# A nanobody against an SprT-like protein

A tyrosine, set in a strand between two isoleucines, is the landmark of this site on an SprT-like domain-containing protein from Candidatus Berkelbacteria.

Target: MEYIYKRYFGDVEAINAIYIEFGRKARNQLGCIKKVFPKGVIDRIKGEFDTKIVINGFFRDEAIPEYVVDATIAHELSHYAHGFSSPLPQKYRHPHKGGKVRHEMHSRGFKDMLKKQKRWLKEEWRGYSG

Starting nanobody: QVQLVESGGGSVQAGGSLRLSCVASGDTLSRYQVGWFRQAPGKEREGVAALINRLGVTYYADSVKGRFTVSLDNAKNTVYLQMNSLKPEDTALYYCAASLIFVIGRYDPEDVDYWGQGTQVTVSA

Predicted starting complex, target first:
Amino acid sequence: MEYIYKRYFGDVEAINAIYIEFGRKARNQLGCIKKVFPKGVIDRIKGEFDTKIVINGFFRDEAIPEYVVDATIAHELSHYAHGFSSPLPQKYRHPHKGGKVRHEMHSRGFKDMLKKQKRWLKEEWRGYSG
Amino acid sequence: QVQLVESGGGSVQAGGSLRLSCVASGDTLSRYQVGWFRQAPGKEREGVAALINRLGVTYYADSVKGRFTVSLDNAKNTVYLQMNSLKPEDTALYYCAASLIFVIGRYDPEDVDYWGQGTQVTVSA
Repeated sequence: MEYIYKRYFGDVEAINAIYIEFGRKARNQLGCIKKVFPKGVIDRIKGEFDTKIVINGFFRDEAIPEYVVDATIAHELSHYAHGFSSPLPQKYRHPHKGGKVRHEMHSRGFKDMLKKQKRWLKEEWRGYSG
Repeated sequence: QVQLVESGGGSVQAGGSLRLSCVASGDTLSRYQVGWFRQAPGKEREGVAALINRLGVTYYADSVKGRFTVSLDNAKNTVYLQMNSLKPEDTALYYCAASLIFVIGRYDPEDVDYWGQGTQVTVSA
């Protein structure tokens, strides 16, 4: 069975390096996407960058359902595909407005996974993160 | 703490095949980016093939694309490198590697957390 990237983002070419790692434990952020410059000044001068997706450190715990983590990764990969913190063409001026990522994820087949993630966050997350 | 033990290296004639195995202990490899590096004498260690099981993503160096296949057997906690159509240029010490950080589009030794001791592959003309 193919996993997240191959099954759902196979049409998205990774033309720079994409780093995915767990970051700090946070109560109110699931993940983020940013530009990074692994070679520092050299990369900045050349206008080259890589992309880093940071997943909430609480999600490192195996007790967290896999679909919670997977939906978070897919959310940030949708930003990458839209050109946010990415060398791909920027698709939207305001990437967080109008449910653009949710619609992107639904069109890629994540509708049921997002529903499960939303339910778990509503019912379990406070008790887990508190 | 992950310990990695490679096996399956040896000598083979050009055009032949070998399958390398790397058995892990201490943690399950399915949570890692796993793969293989190689180092020929006088050269830098280079990424050969990698798999991020969770993402279904593979990496292959251009020099091995179409000839090498990386795979993971979760039940045996073992990562494999199937090497077909071997060339003298494939001669190197092959290392198993595991990383907690996932990297798509690149496979560099600086991102690796755990290394095996290496297994020698020698391909004669």

Numbering runs sequentially along each chain, without an antibody numbering scheme. Every structure here is computed, and every rise, fall or lack of change in binding is an estimate rather than a measurement.

The binder's CDR3 lies along the target's strand around that tyrosine, Y19. CDR2 meets the N-terminal stretch and a helix bearing D70, while CDR1 sits near target E62. Each variant makes one swap in the parent, the best design so far.

## Arginines of CDR2 and CDR3

What does R54Q do in CDR2?

Prediction: Computed binding goes down. Binder R54 forms a salt bridge with target D70, hydrogen bonds to the backbone of E66 and rests against V69. The shorter, neutral glutamine holds no steady contact, and a new hydrogen bond from binder R31 to the backbone of target R60 apparently cannot compensate.

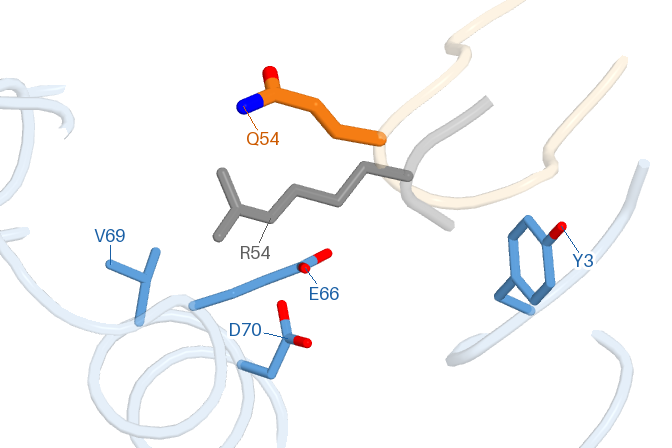
R54Q beside target Y3, E66, V69 and D70, with the old side chain gray, the new one orange and the target's residues blue. Here and below, any dashes link polar atoms that lie close in one sampled model; the discussion ignores those that don't recur across predictions.

How does R106F fare in CDR3?

Prediction: Computed binding falls sharply. In the parent, the arginine lies against target A17, hydrogen bonds to Y19 and pairs with D50. Phenylalanine can make neither polar interaction, which may be why the variant has no reliable placement on the target.

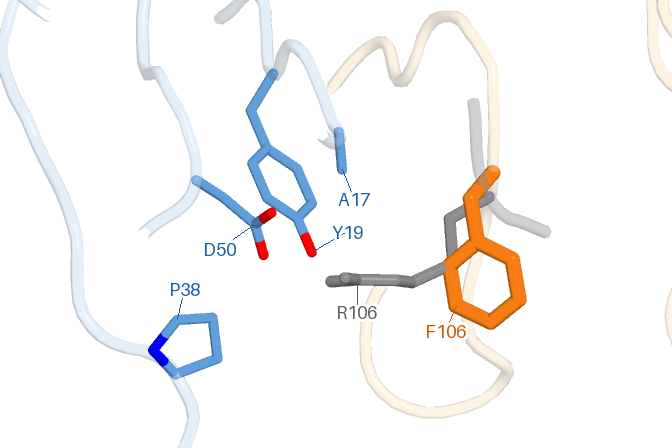
R106F with target A17, Y19, P38 and D50.

## Beside the target's tyrosines

What follows from N53K in CDR2?

Prediction: Computed binding goes up, and this variant becomes the parent. Asparagine and lysine both only graze target Y3, so their own contacts do not explain the gain. Neighbouring binder R54 acquires a backbone-to-backbone hydrogen bond with Y3, suggesting that the loop settles differently.

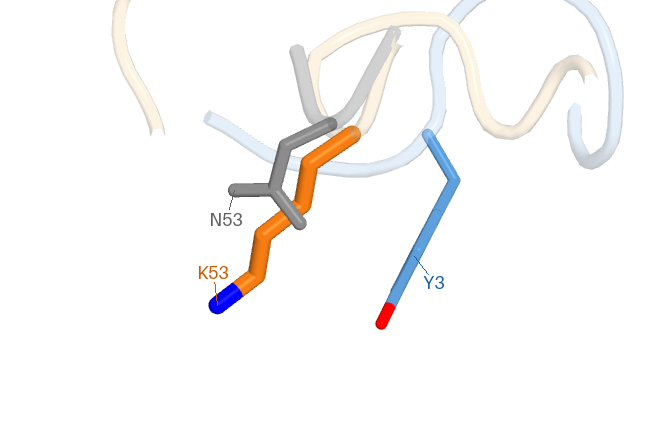
N53K next to target Y3.

What is the effect of D111R in CDR3?

Prediction: The swap lowers computed binding. Aspartate hardly reaches target Y19, whereas arginine lies against it, and binder R54 gains a hydrogen bond to the backbone of target E66. These added contacts leave the decline unexplained. Reversing a charge so near binder R106 might disturb the loop.

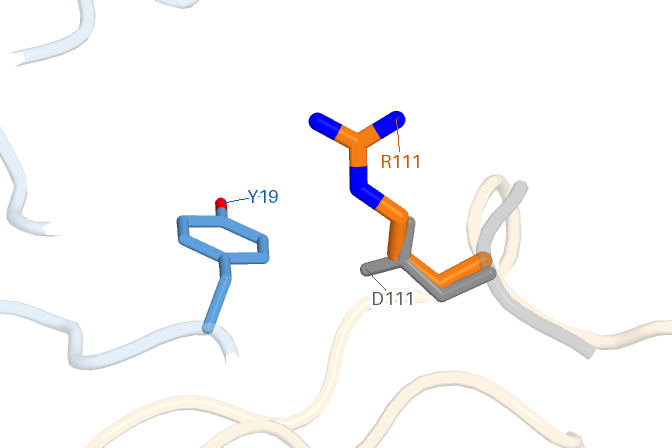
D111R next to target Y19.

What about R106L?

Prediction: Computed binding goes far down, and the complex cannot be modelled with confidence. Like phenylalanine, leucine offers no hydrogen bond to target Y19 and no charge for D50. Together the two variants suggest that a hydrophobic side chain cannot replace the arginine's polar tip.

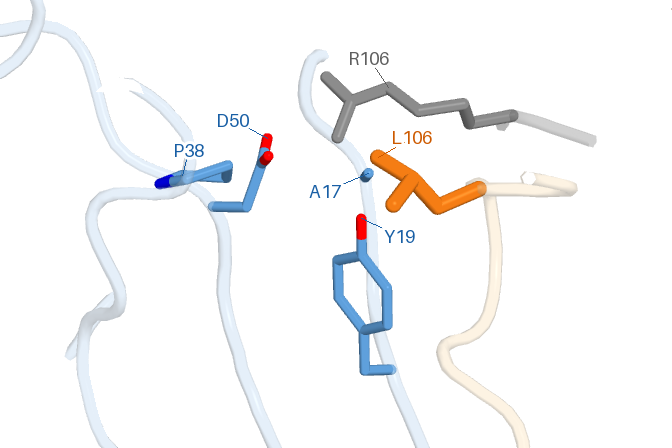
R106L laid onto the earlier design's pose, with target A17, Y19, P38 and D50.

How does V103N in CDR3 turn out?

Prediction: There is a large drop in computed binding, with no dependable pose. The parent's valine sits against target Y19. Valine is nonpolar and favors an extended backbone, so asparagine probably suits both the tyrosine and the alignment with the target's strand less well.

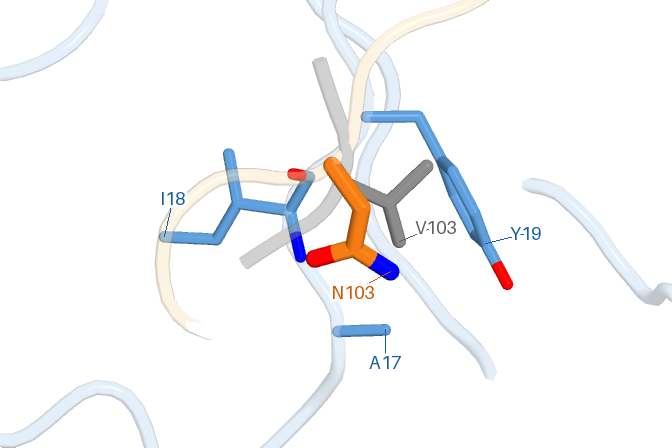
V103N with target A17, I18 and Y19.

## The target's strand and the E62 loop

What happens with F102L in CDR3?

Prediction: Computed binding rises, so the swap joins N53K in the parent. Leucine keeps the backbone hydrogen bond with target I20 but gives up the ring's packing against it, and binder L55 now touches I20 instead. Binder R54 adds a salt bridge to target E66, and binder R31 a hydrogen bond to the backbone of target R60. The smaller side chain may let the other loops seat more closely.

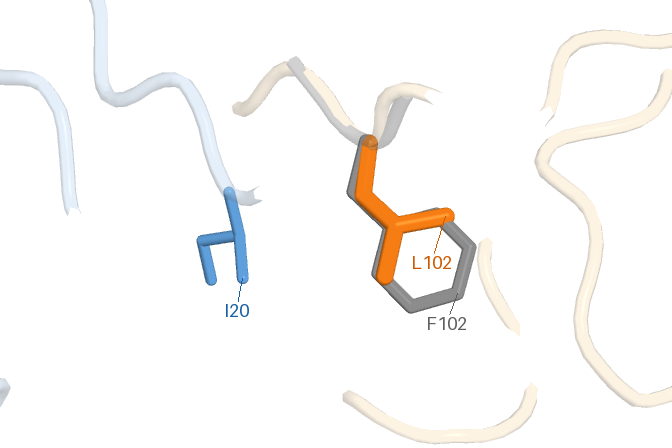
F102L beside target I20.

What does R31I do in CDR1?

Prediction: Down goes computed binding, by a wide margin, and the binder's placement becomes uncertain. The arginine pairs with target E62 and hydrogen bonds to the backbone of R60. Isoleucine's side chain can do neither, so CDR1 likely loses its hold on this acidic spot.

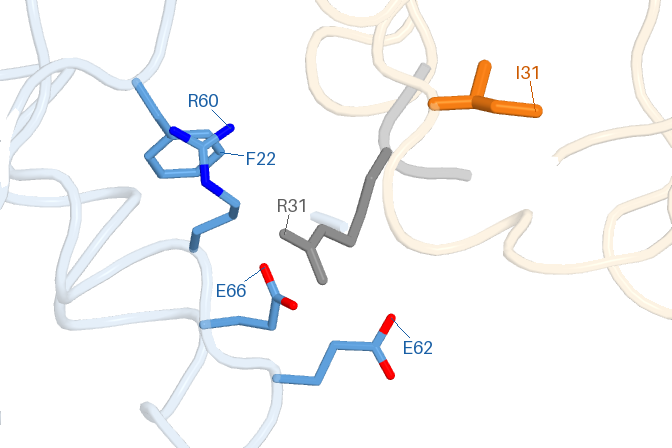
R31I laid onto the earlier design's pose, with target F22, R60, E62 and E66.

Where does I101P in CDR3 lead?

Prediction: It sends computed binding steeply down. Isoleucine rests against target E21, while proline only brushes I20 and E21. Proline also restricts the backbone, which could distort the adjacent hydrogen bond between binder L102 and target I20.

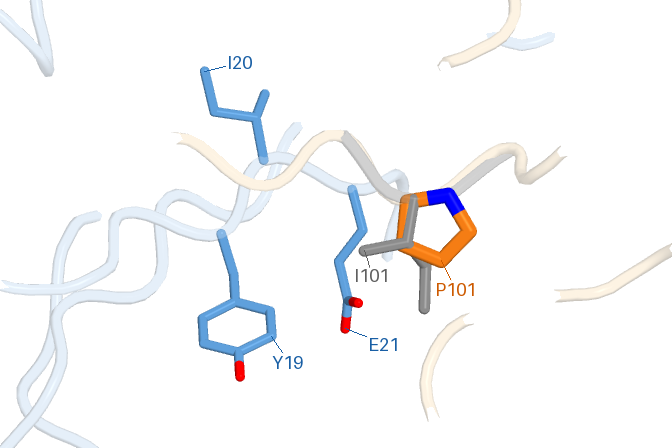
I101P with target Y19, I20 and E21.

What comes of L102S?

Prediction: Computed binding is much lower. The backbone hydrogen bond with target I20 survives, and binder R54 even gains contact with target I4, so the contacts give no clear cause. Since phenylalanine and leucine both fare better, this position probably needs some hydrophobic bulk, perhaps to support the loop.

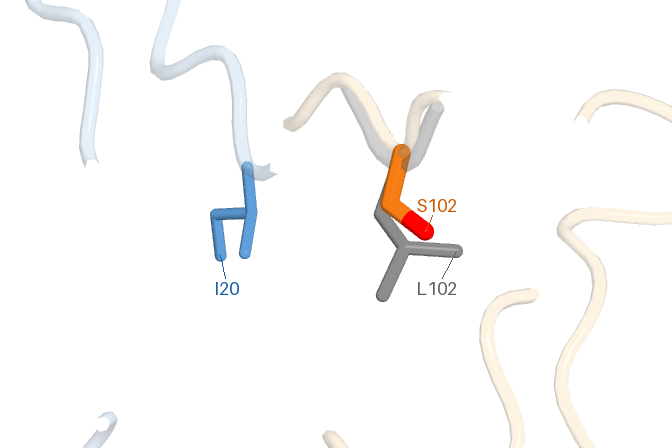
L102S beside target I20.

## Around the target's N-terminal stretch

How does R54F fare?

Prediction: Computed binding drops heavily. In the current parent, R54 forms salt bridges with target E66 and D70, touches V69 and makes backbone hydrogen bonds with Y3 and I4. Phenylalanine keeps only the Y3 bond and lies against target M1 and I73. Binder R31 also loses both its target partners, and binder L102 replaces L55 against target I20. The new nonpolar contacts seem a poor trade for the charge pairs.

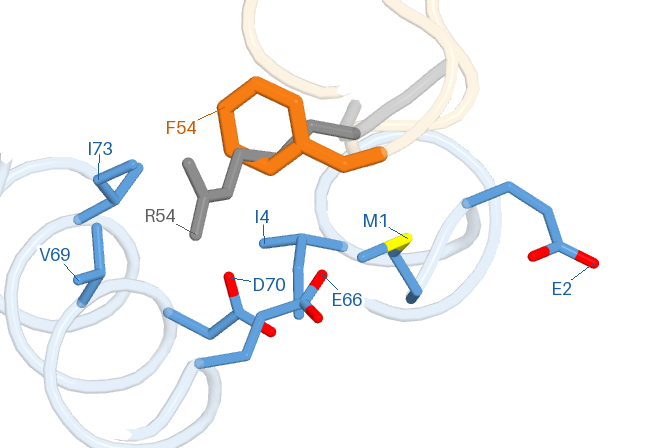
R54F with target M1, I4, E66, V69, D70 and I73.

What follows from I104K in CDR3?

Prediction: A large fall in computed binding comes with no trustworthy pose. Isoleucine nestles against target Y5 and I18 and makes a backbone hydrogen bond with I18. Lysine would bring a charge into this hydrophobic patch, where shedding its water is probably costly.

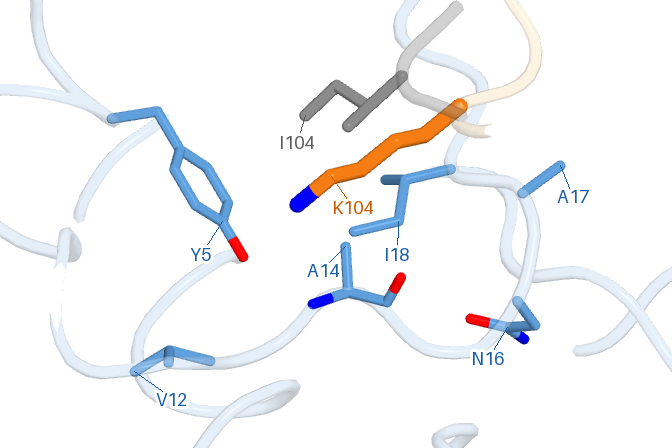
I104K laid onto the earlier design's pose, with target Y5, A14, N16, A17 and I18.

What is the effect of L55W in CDR2?

Prediction: Computed binding goes down a long way. Tryptophan keeps leucine's backbone hydrogen bonds with target Y5 and K6, and trades contact with I20 for I4, Y5, D70, I73 and L77. Elsewhere, binder R31 loses its salt bridge to target E62, binder R54 leaves target V69, and binder I104 leaves target I18. The large ring appears to make room by displacing the rest of the interface.

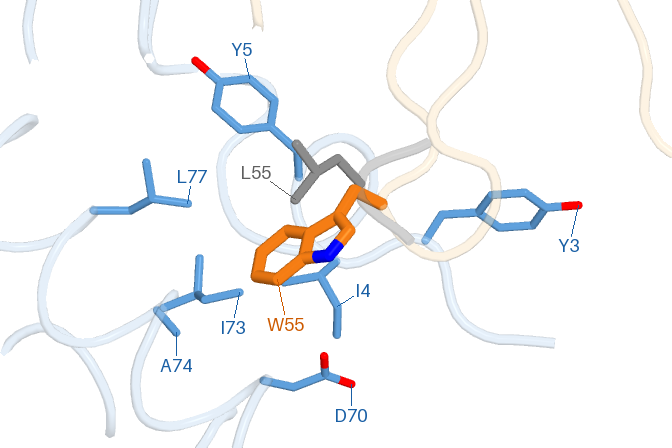
L55W with target I4, Y5, D70, I73 and L77.

And L55V?

Prediction: This swap also cuts computed binding sharply. The backbone bonds remain, but valine lies against target Y5 rather than I20, which binder L102 now touches. Binder R31 again loses its salt bridge to target E62. With larger and smaller side chains both scoring poorly, leucine's size and shape seem to matter.

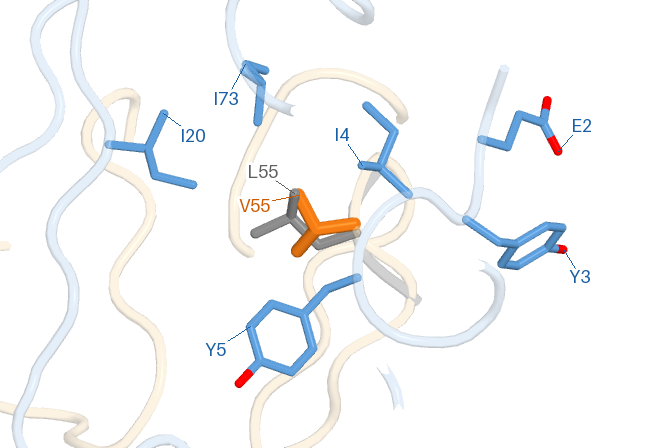
L55V with target I4, Y5, I20 and I73.

What happens with K53F?

Prediction: Computed binding declines. Phenylalanine packs against target Y3, which lysine only skims, but binder L55 loses contact with target I20. As with N53K, this position may act mainly through how CDR2 sits.

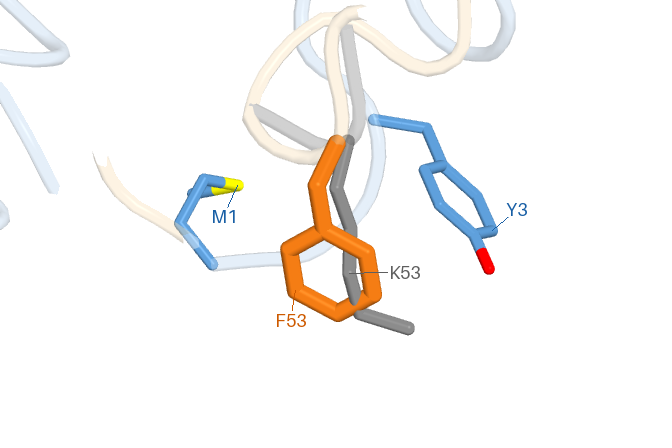
K53F beside target M1 and Y3.

How does R54W turn out?

Prediction: The loss in computed binding is large. Tryptophan contacts target F22, V69 and I73 but forfeits both salt bridges and the backbone bonds to Y3 and I4. As with phenylalanine, binder R31 loses its partners and binder L102 replaces L55 against target I20. All three replacements for R54 lack its charge, the likely common cause of their decline.

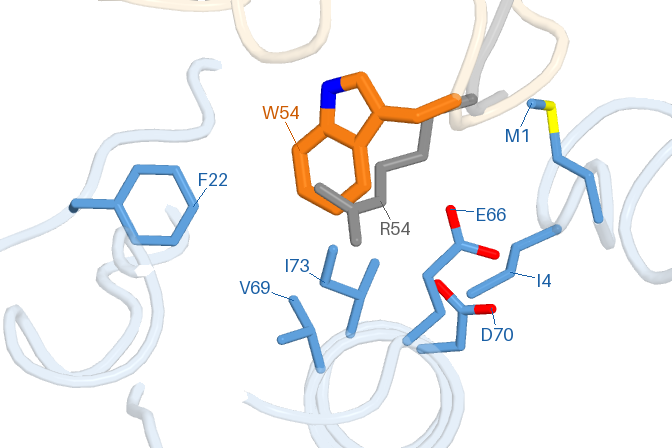
R54W with target F22, E66, V69, D70 and I73.

## The whole interface

The best design carries N53K and F102L. Its computed binding is far above that of the start, and its interface is predicted with confidence.

Final nanobody: QVQLVESGGGSVQAGGSLRLSCVASGDTLSRYQVGWFRQAPGKEREGVAALIKRLGVTYYADSVKGRFTVSLDNAKNTVYLQMNSLKPEDTALYYCAASLILVIGRYDPEDVDYWGQGTQVTVSA

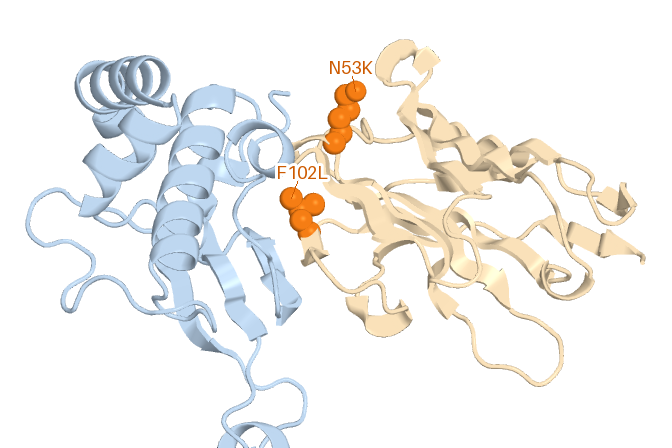
The final complex, with the target pale blue, the binder pale orange and the side chains that differ from the start as orange spheres.

The predictions favor three binder arginines facing the target's acids: R31 at E62, R54 at E66 and D70, and R106 at D50. Between them, backbone hydrogen bonds join CDR2 to target residues 3 to 6, and CDR3 to target I18 and I20.

They also favor medium-sized nonpolar side chains on the binder: leucine at 55 and 102, isoleucine at 101 and 104, and valine at 103. At the margins, lysine is preferred at binder position 53, and aspartate over arginine at 111.

The changes to avoid are neutral replacements for the three arginines, polar residues at binder positions 102 to 104, proline at 101 and resizing L55. Extra contact is not enough by itself: aromatic rings at 53, 54 and 55 all find new target surface, yet lower computed binding.